The target is a PRC-barrel domain-containing protein from a Thermoproteota archaeon.

Target sequence: MVDDRISISKVVGLRVSDIYGMYVLTSDGENVGEVLDVLIDINSWILMKLILKPSPKVAKEFGLKKRFRGVKPIEIGVDVVKSVQDVIMLSVSSNEFRRMLKRQFLGETS

Starting nanobody, numbered sequentially along the chain: QVQLQESGGGLVQAGGSLRLSCAASGSTYPIYVAGWYRQAPGKQREFVAISALDFINYAGSVKGRFTISRDNAKNTVYLQMNSLEPEDTAVYYCNVYIRKREYWGQGTQVTVSA

Co-folded model of the target and the binder:
């Protein structure tokens, strides 16, 4: 009865609208931004990444403010998401987060 | 309107203990994420401890000596500080997240004398 329906349909989750605007915190409590969007792999339909509006501190530090397009978004793989409650907690520290961003933007160095 | 009241700071000798409290009032919603941070004179604010429902983390310098905990019925978060050292001297700030909003306490002084 209930077990068969639950096993087959198993629909318990969050809508993307539920996480839009959520703050994203490092494991040592730095607010590094808020959720703008998600990236889904359409071949597997697996959510792969969060797209973030970086915090002002992160945006300044990495030169992400653009005069005509606002702030350049950053991407975080879901593999570093520890939990989702009223905020999104990352498993990485502020320093680890910056190392990830440096790798993400390597191709933009002169 | 959400307000945070920090208490429990003071002067203590090295090796002593203090328990800080941070009570949230003016909200019908529970605290989901809470943290403690500290700032010594002339230094930047630094992380001490953070607590979410499934996750607790500490700065390396306080691990094993400090314990963050909560009383959800009172919407209060605590920091038990044992084996205090002069290097722990700082203003301690409570930080909480309630319903996607961030709130900070005004700070409480902790002074550890040699």

All structures and binding outcomes here are computed predictions, not measurements.

## Aspartate at 97

What happens when the nanobody's tyrosine 97 changes to aspartate? In the starting design, which is the first template, this CDR3 residue rests against the target's Tyr23, Leu25 and Val87. Predicted binding is reduced, and the variant cannot be placed reliably. A small, charged side chain is probably a poor partner for this largely nonpolar patch.

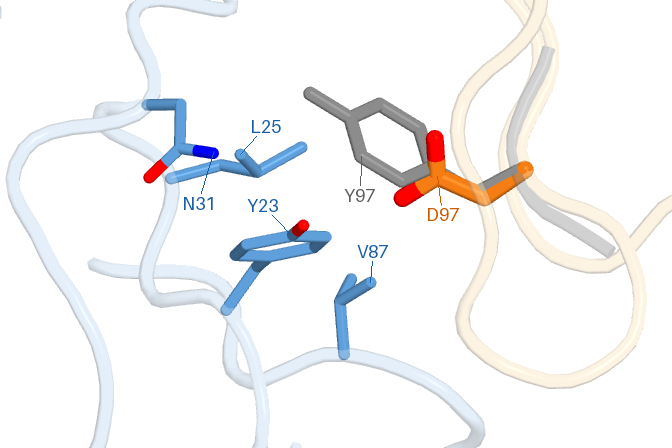
Tyrosine 97 to aspartate, overlaid on the template's pose near Tyr23, Leu25 and Val87, with the old side chain gray, the new one orange and target residues blue. In every panel, a dashed line is a polar contact in that particular model; some don't hold up in repeat predictions, and the text doesn't count them.

## Methionine at 97

How does tyrosine 97 to methionine fare against the same target patch? It ranks worse, with an uncertain binding position. Methionine is hydrophobic but flexible, so the patch may need the flat shape of a ring as well as a nonpolar surface.

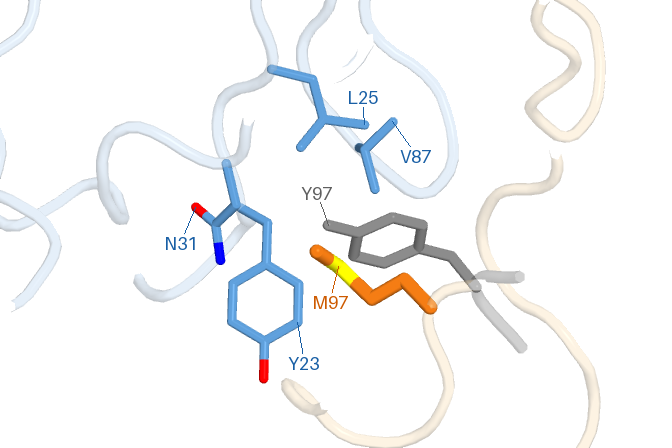
Tyrosine 97 to methionine, with the target's Tyr23, Leu25 and Val87.

## Tyrosine at 50

What does isoleucine 50 to tyrosine do in CDR2, where Ile50 meets the target's Met89? Predicted affinity decreases, and no dependable arrangement of the complex emerges. The larger ring may crowd a space that suits a compact hydrophobic residue.

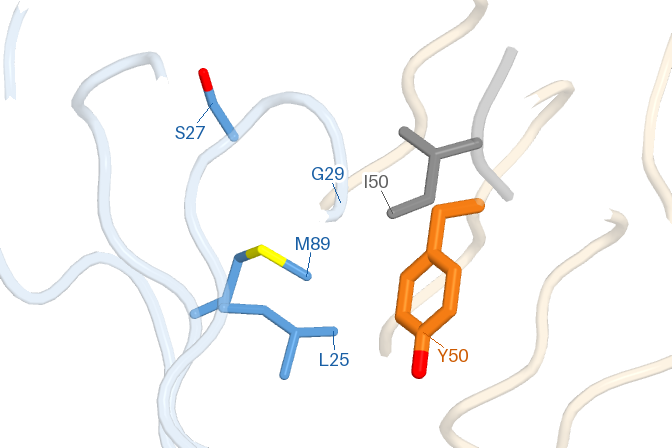
Isoleucine 50 to tyrosine, with the target's Leu25, Ser27, Gly29 and Met89.

## Arginine at 57

What follows from changing asparagine 57 to arginine? Asn57, in CDR2, hydrogen-bonds to the backbone of the target's Ser27. The variant ranks worse, and its placement is doubtful. Arginine can donate hydrogen bonds too, but may be too long to reproduce this one.

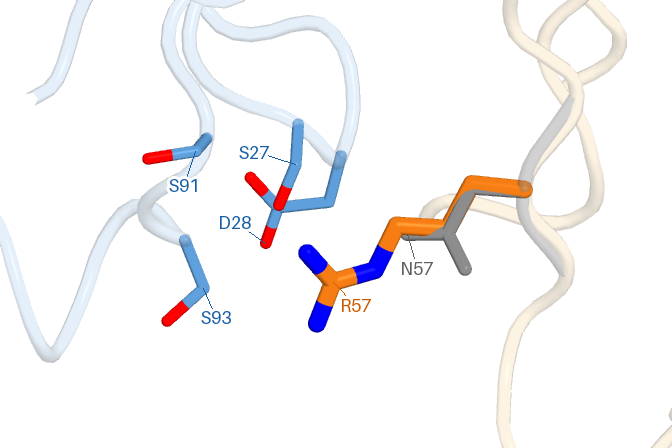
Arginine in place of asparagine 57, overlaid on the template's pose near the target's Ser27 and Asp28.

## Aspartate at 52

How does the design respond to alanine 52 to aspartate? This CDR2 alanine only grazes the target's Met89. Predicted binding is improved, and the variant becomes the template.

Asp52 hydrogen-bonds to the target's Ser83 and lies against Gln85. New hydrogen bonds also link the nanobody's Leu53 backbone to target Gln85, and its Lys100 to the backbone of target Tyr20. The short carboxylate seems to reach a polar partner unavailable to alanine, perhaps settling the loop around it.

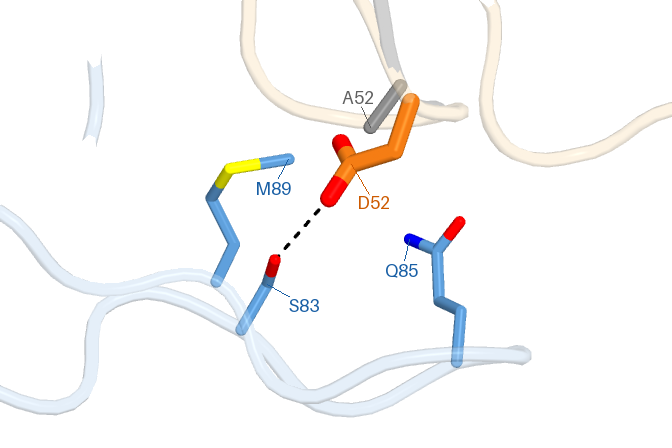
Alanine 52 to aspartate, with the target's Ser83, Gln85 and Met89.

## Histidine at 29

What comes of tyrosine 29 to histidine in CDR1? Tyr29 makes no consistent contact with the target. Predicted affinity increases, so His29 joins Asp52 in the template. The histidine sits against the target's Asp86 and hydrogen-bonds to it. Its ring nitrogens probably put a donor where the carboxylate can use it.

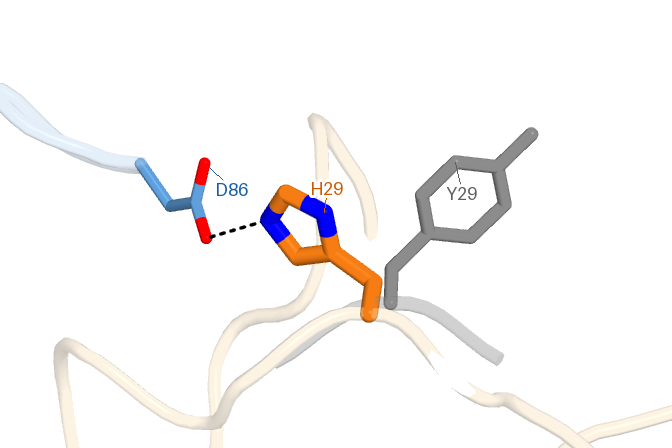
Tyrosine 29 to histidine near the target's Asp86, with the earlier nanobody overlaid on the new pose.

## Glycine at 53

What is the effect of leucine 53 to glycine? Leu53, in CDR2, leans on the target's Gln85 and hydrogen-bonds to it through its own backbone. Predicted binding is greatly reduced.

Gly53 has no lasting target contact. The nanobody's Asp52 stops resting on Gln85 and His29 loses its bond to Asp86, although Tyr32 moves against that target aspartate. Glycine removes contact surface and probably loosens the loop, which would explain why even a backbone bond disappears.

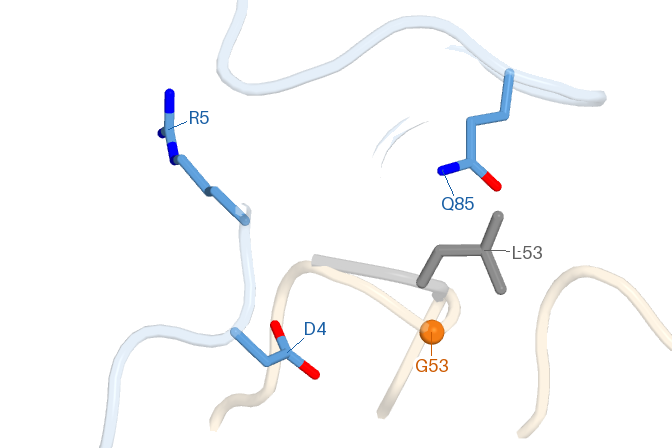
Leucine 53 to glycine, with the target's Asp4, Arg5 and Gln85.

## Glycine at 101

And what about arginine 101 to glycine, in CDR3? Arg101 just brushes the target's Tyr23. This design ranks better and is carried forward as the template.

Gly101 is equally marginal to the interface, but the nanobody's Arg99 regains a backbone hydrogen bond to target Asp86, seen in the starting design. The benefit is probably indirect, with glycine letting the loop adopt a more suitable shape.

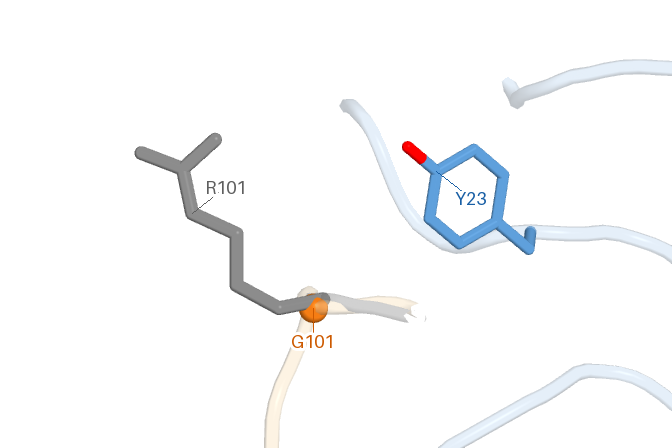
Arginine 101 to glycine, with the target's Tyr23.

## Phenylalanine at 30

Where does proline 30 to phenylalanine lead? Pro30, in CDR1, has only a faint contact with the target's Asp86. Predicted affinity decreases. Phe30 stays just as peripheral, so the contacts do not explain the result. Proline's rigidity may help shape the loop.

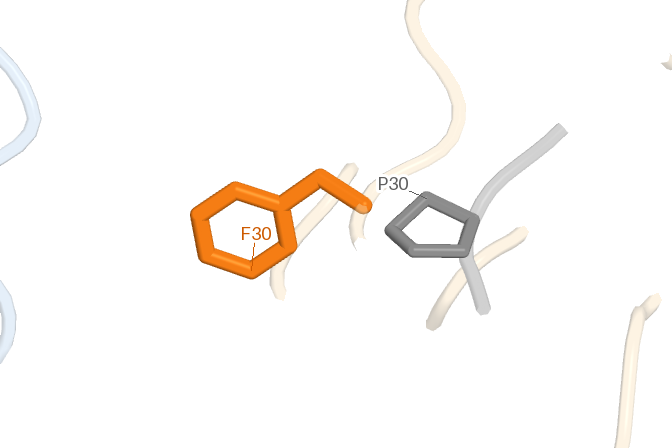
Proline 30 to phenylalanine, with no target residue close enough to be drawn.

## Asparagine at 32

How does tyrosine 32 to asparagine compare? In the current template, this CDR1 tyrosine skims the target's Gln85 and Asp86. The change ranks worse. Asn32 skims the same residues, leaving no clear explanation at the interface, though the ring may support the nanobody's own loops.

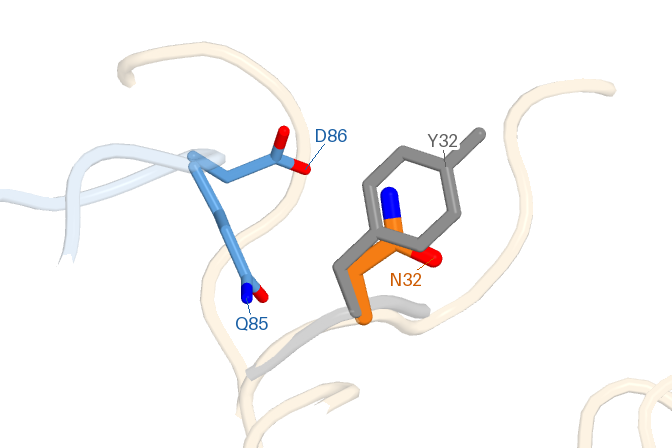
Tyrosine 32 to asparagine, with the target's Gln85 and Asp86.

## Aspartate at 55

What happens with phenylalanine 55 to aspartate? Phe55, in CDR2, nestles against the target's Ser27, Lys82 and Met89. Predicted affinity decreases sharply.

Asp55 touches Lys82 and forms a salt bridge with it, and the nanobody's Asp52 also pairs with that lysine. However, position 55 loses Ser27 and Met89, and the nanobody's Ile50 parts from Met89 too. Charge pairs, whose partners must shed water, apparently cannot make up for this lost packing.

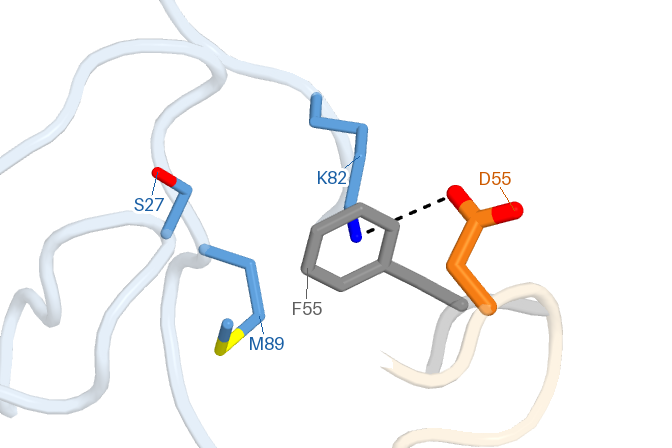
Phenylalanine 55 to aspartate, with the target's Ser27, Lys82 and Met89.

## Isoleucine at 57

What does asparagine 57 to isoleucine do at the position bonded to the target's Ser27 backbone? The design ranks far worse and has no trustworthy binding position. Isoleucine's side chain cannot hydrogen-bond. Together with the arginine result, this suggests that the site needs both asparagine's polarity and its short reach.

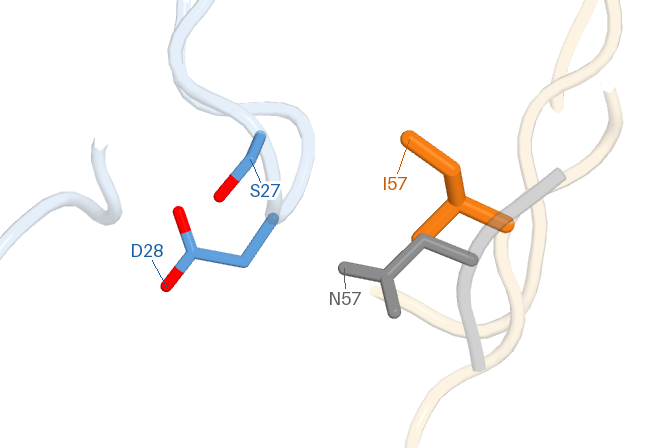
Asparagine 57 to isoleucine, with the target's Ser27 and Asp28.

## Glutamate at 52

What difference does aspartate 52 to glutamate make? Asp52 bonds to the target's Ser83 and rests on Gln85. Predicted binding is reduced.

Glu52 keeps the Ser83 bond but lies against Met89 instead. The nanobody's His29 and Tyr32 gain contact with target Asp86 and Gln85, respectively, while its Leu53 and Asp54 lose their hydrogen bonds to Gln85. The extra carbon probably shifts CDR2 out of line with that glutamine.

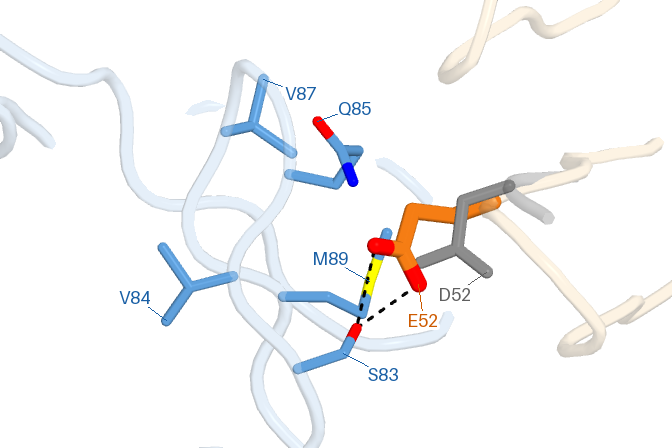
Aspartate 52 to glutamate, with the target's Ser83, Gln85 and Met89.

## Valine at 32

How does tyrosine 32 to valine play out, given the tyrosine's light contact with the target's Gln85 and Asp86? Predicted affinity decreases.

Val32 sits more firmly against both, and the nanobody's Phe47 reaches target Gly29, but His29 loses its bond to Asp86. That loss may contribute, though it does not account for the asparagine result. Both smaller residues may lack some structural support that tyrosine provides.

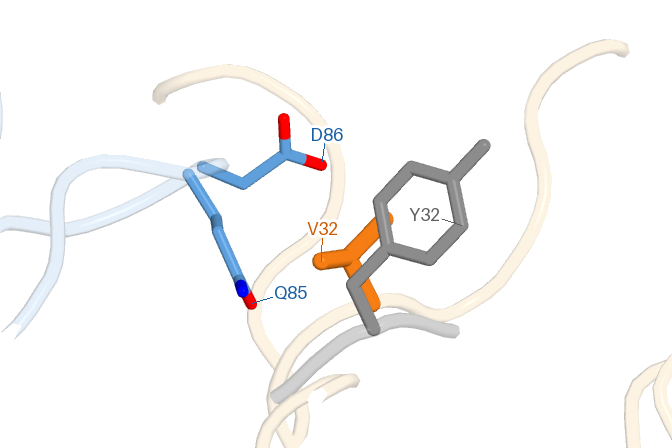
Tyrosine 32 to valine, with the target's Gln85 and Asp86.

## Glycine at 53 with Gly101

How does leucine 53 to glycine behave now that the template carries Gly101? Leu53 still meets the target's Gln85 through packing and a backbone hydrogen bond. The variant ranks worse, by less than in the earlier step. Gly53 again loses hold of the target, and neighboring Asp52 slips off Gln85, supporting the idea that leucine steadies this loop.

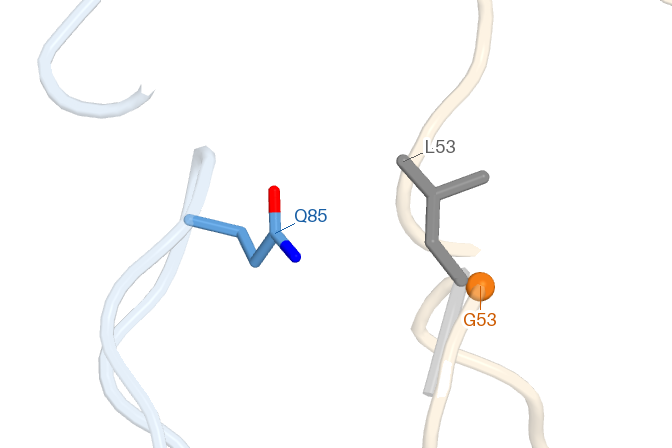
Leucine 53 to glycine, with the target's Gln85.

## Tryptophan at 97

What results from tyrosine 97 to tryptophan, where the ring covers the target's Tyr23, Leu25 and Val87? Predicted binding is reduced.

Trp97 keeps these partners and adds Asn31, while the nanobody's His29 and Lys100 gain contact with target Asp86 and Gly21, respectively. Yet Lys100 loses its bond to the target's Asp18 backbone, and the nanobody's Glu102 leaves Tyr23. The bulkier ring probably displaces the rest of CDR3, suggesting that size matters here alongside aromatic character.

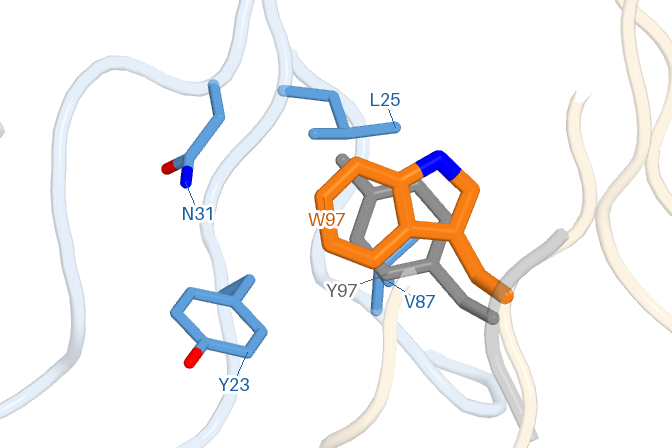
Tyrosine 97 to tryptophan, with the target's Tyr23, Leu25, Asn31 and Val87.

## Proline at 55

What does phenylalanine 55 to proline mean for the site formed by the target's Ser27, Lys82 and Met89? Predicted affinity decreases greatly.

Pro55 reaches only Lys82. The nanobody's Asp52 loses its packing against target Gln85, and Leu53 and Asp54 lose their bonds to it. Like aspartate, proline is probably too small to fill the site, and its constrained backbone may also distort CDR2.

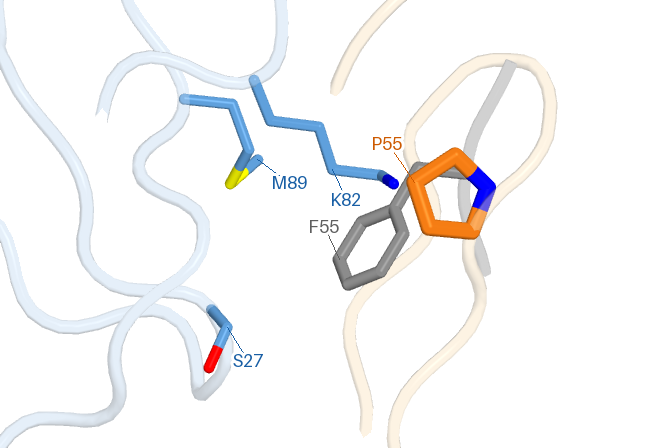
Phenylalanine 55 to proline, with the target's Ser27, Lys82 and Met89.

## The resulting design

The best design combines tyrosine 29 to histidine, alanine 52 to aspartate and arginine 101 to glycine. It ranks far better than the start, and its interface is predicted with moderate confidence.

Final sequence: QVQLQESGGGLVQAGGSLRLSCAASGSTHPIYVAGWYRQAPGKQREFVAISDLDFINYAGSVKGRFTISRDNAKNTVYLQMNSLEPEDTAVYYCNVYIRKGEYWGQGTQVTVSA

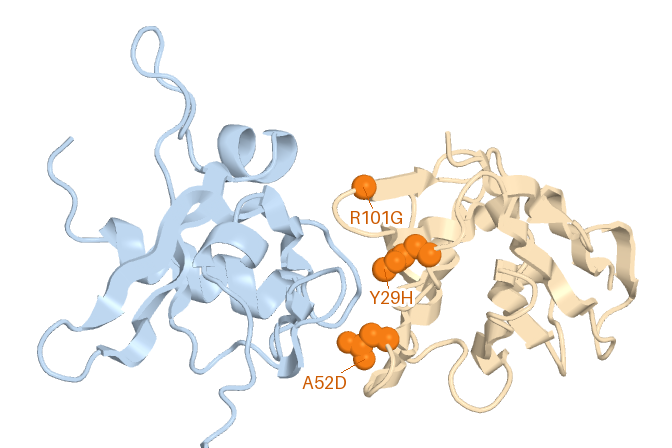
The whole final complex, with the target pale blue, the nanobody pale orange and side chains that differ from the start as orange spheres.

## What this target wants

The predictions favor well-fitted side chains on the target's nonpolar surfaces: the nanobody's Tyr97 over Tyr23, Leu25 and Val87, and its Phe55 and compact Ile50 against Met89. Around these, they favor short polar residues, with Asp52 bonding to target Ser83, Asn57 to the Ser27 backbone and His29 to Asp86.

Leu53 appears to hold CDR2 against the target's Gln85. Despite making little contact, Pro30, Tyr32 and Gly101 are also preferred, perhaps for loop shape. The nanobody's Val33, Tyr37, Phe47, Asp54, Arg99, Lys100 and Glu102 contact the target too, but no step changes them.

The predictions argue against trading aromatic packing for charge, enlarging the residues at 50 and 97, lengthening those at 52 and 57, or putting isoleucine at 57, glycine at 53 or proline at 55. A new contact appears to be worth little if it unsettles those around it.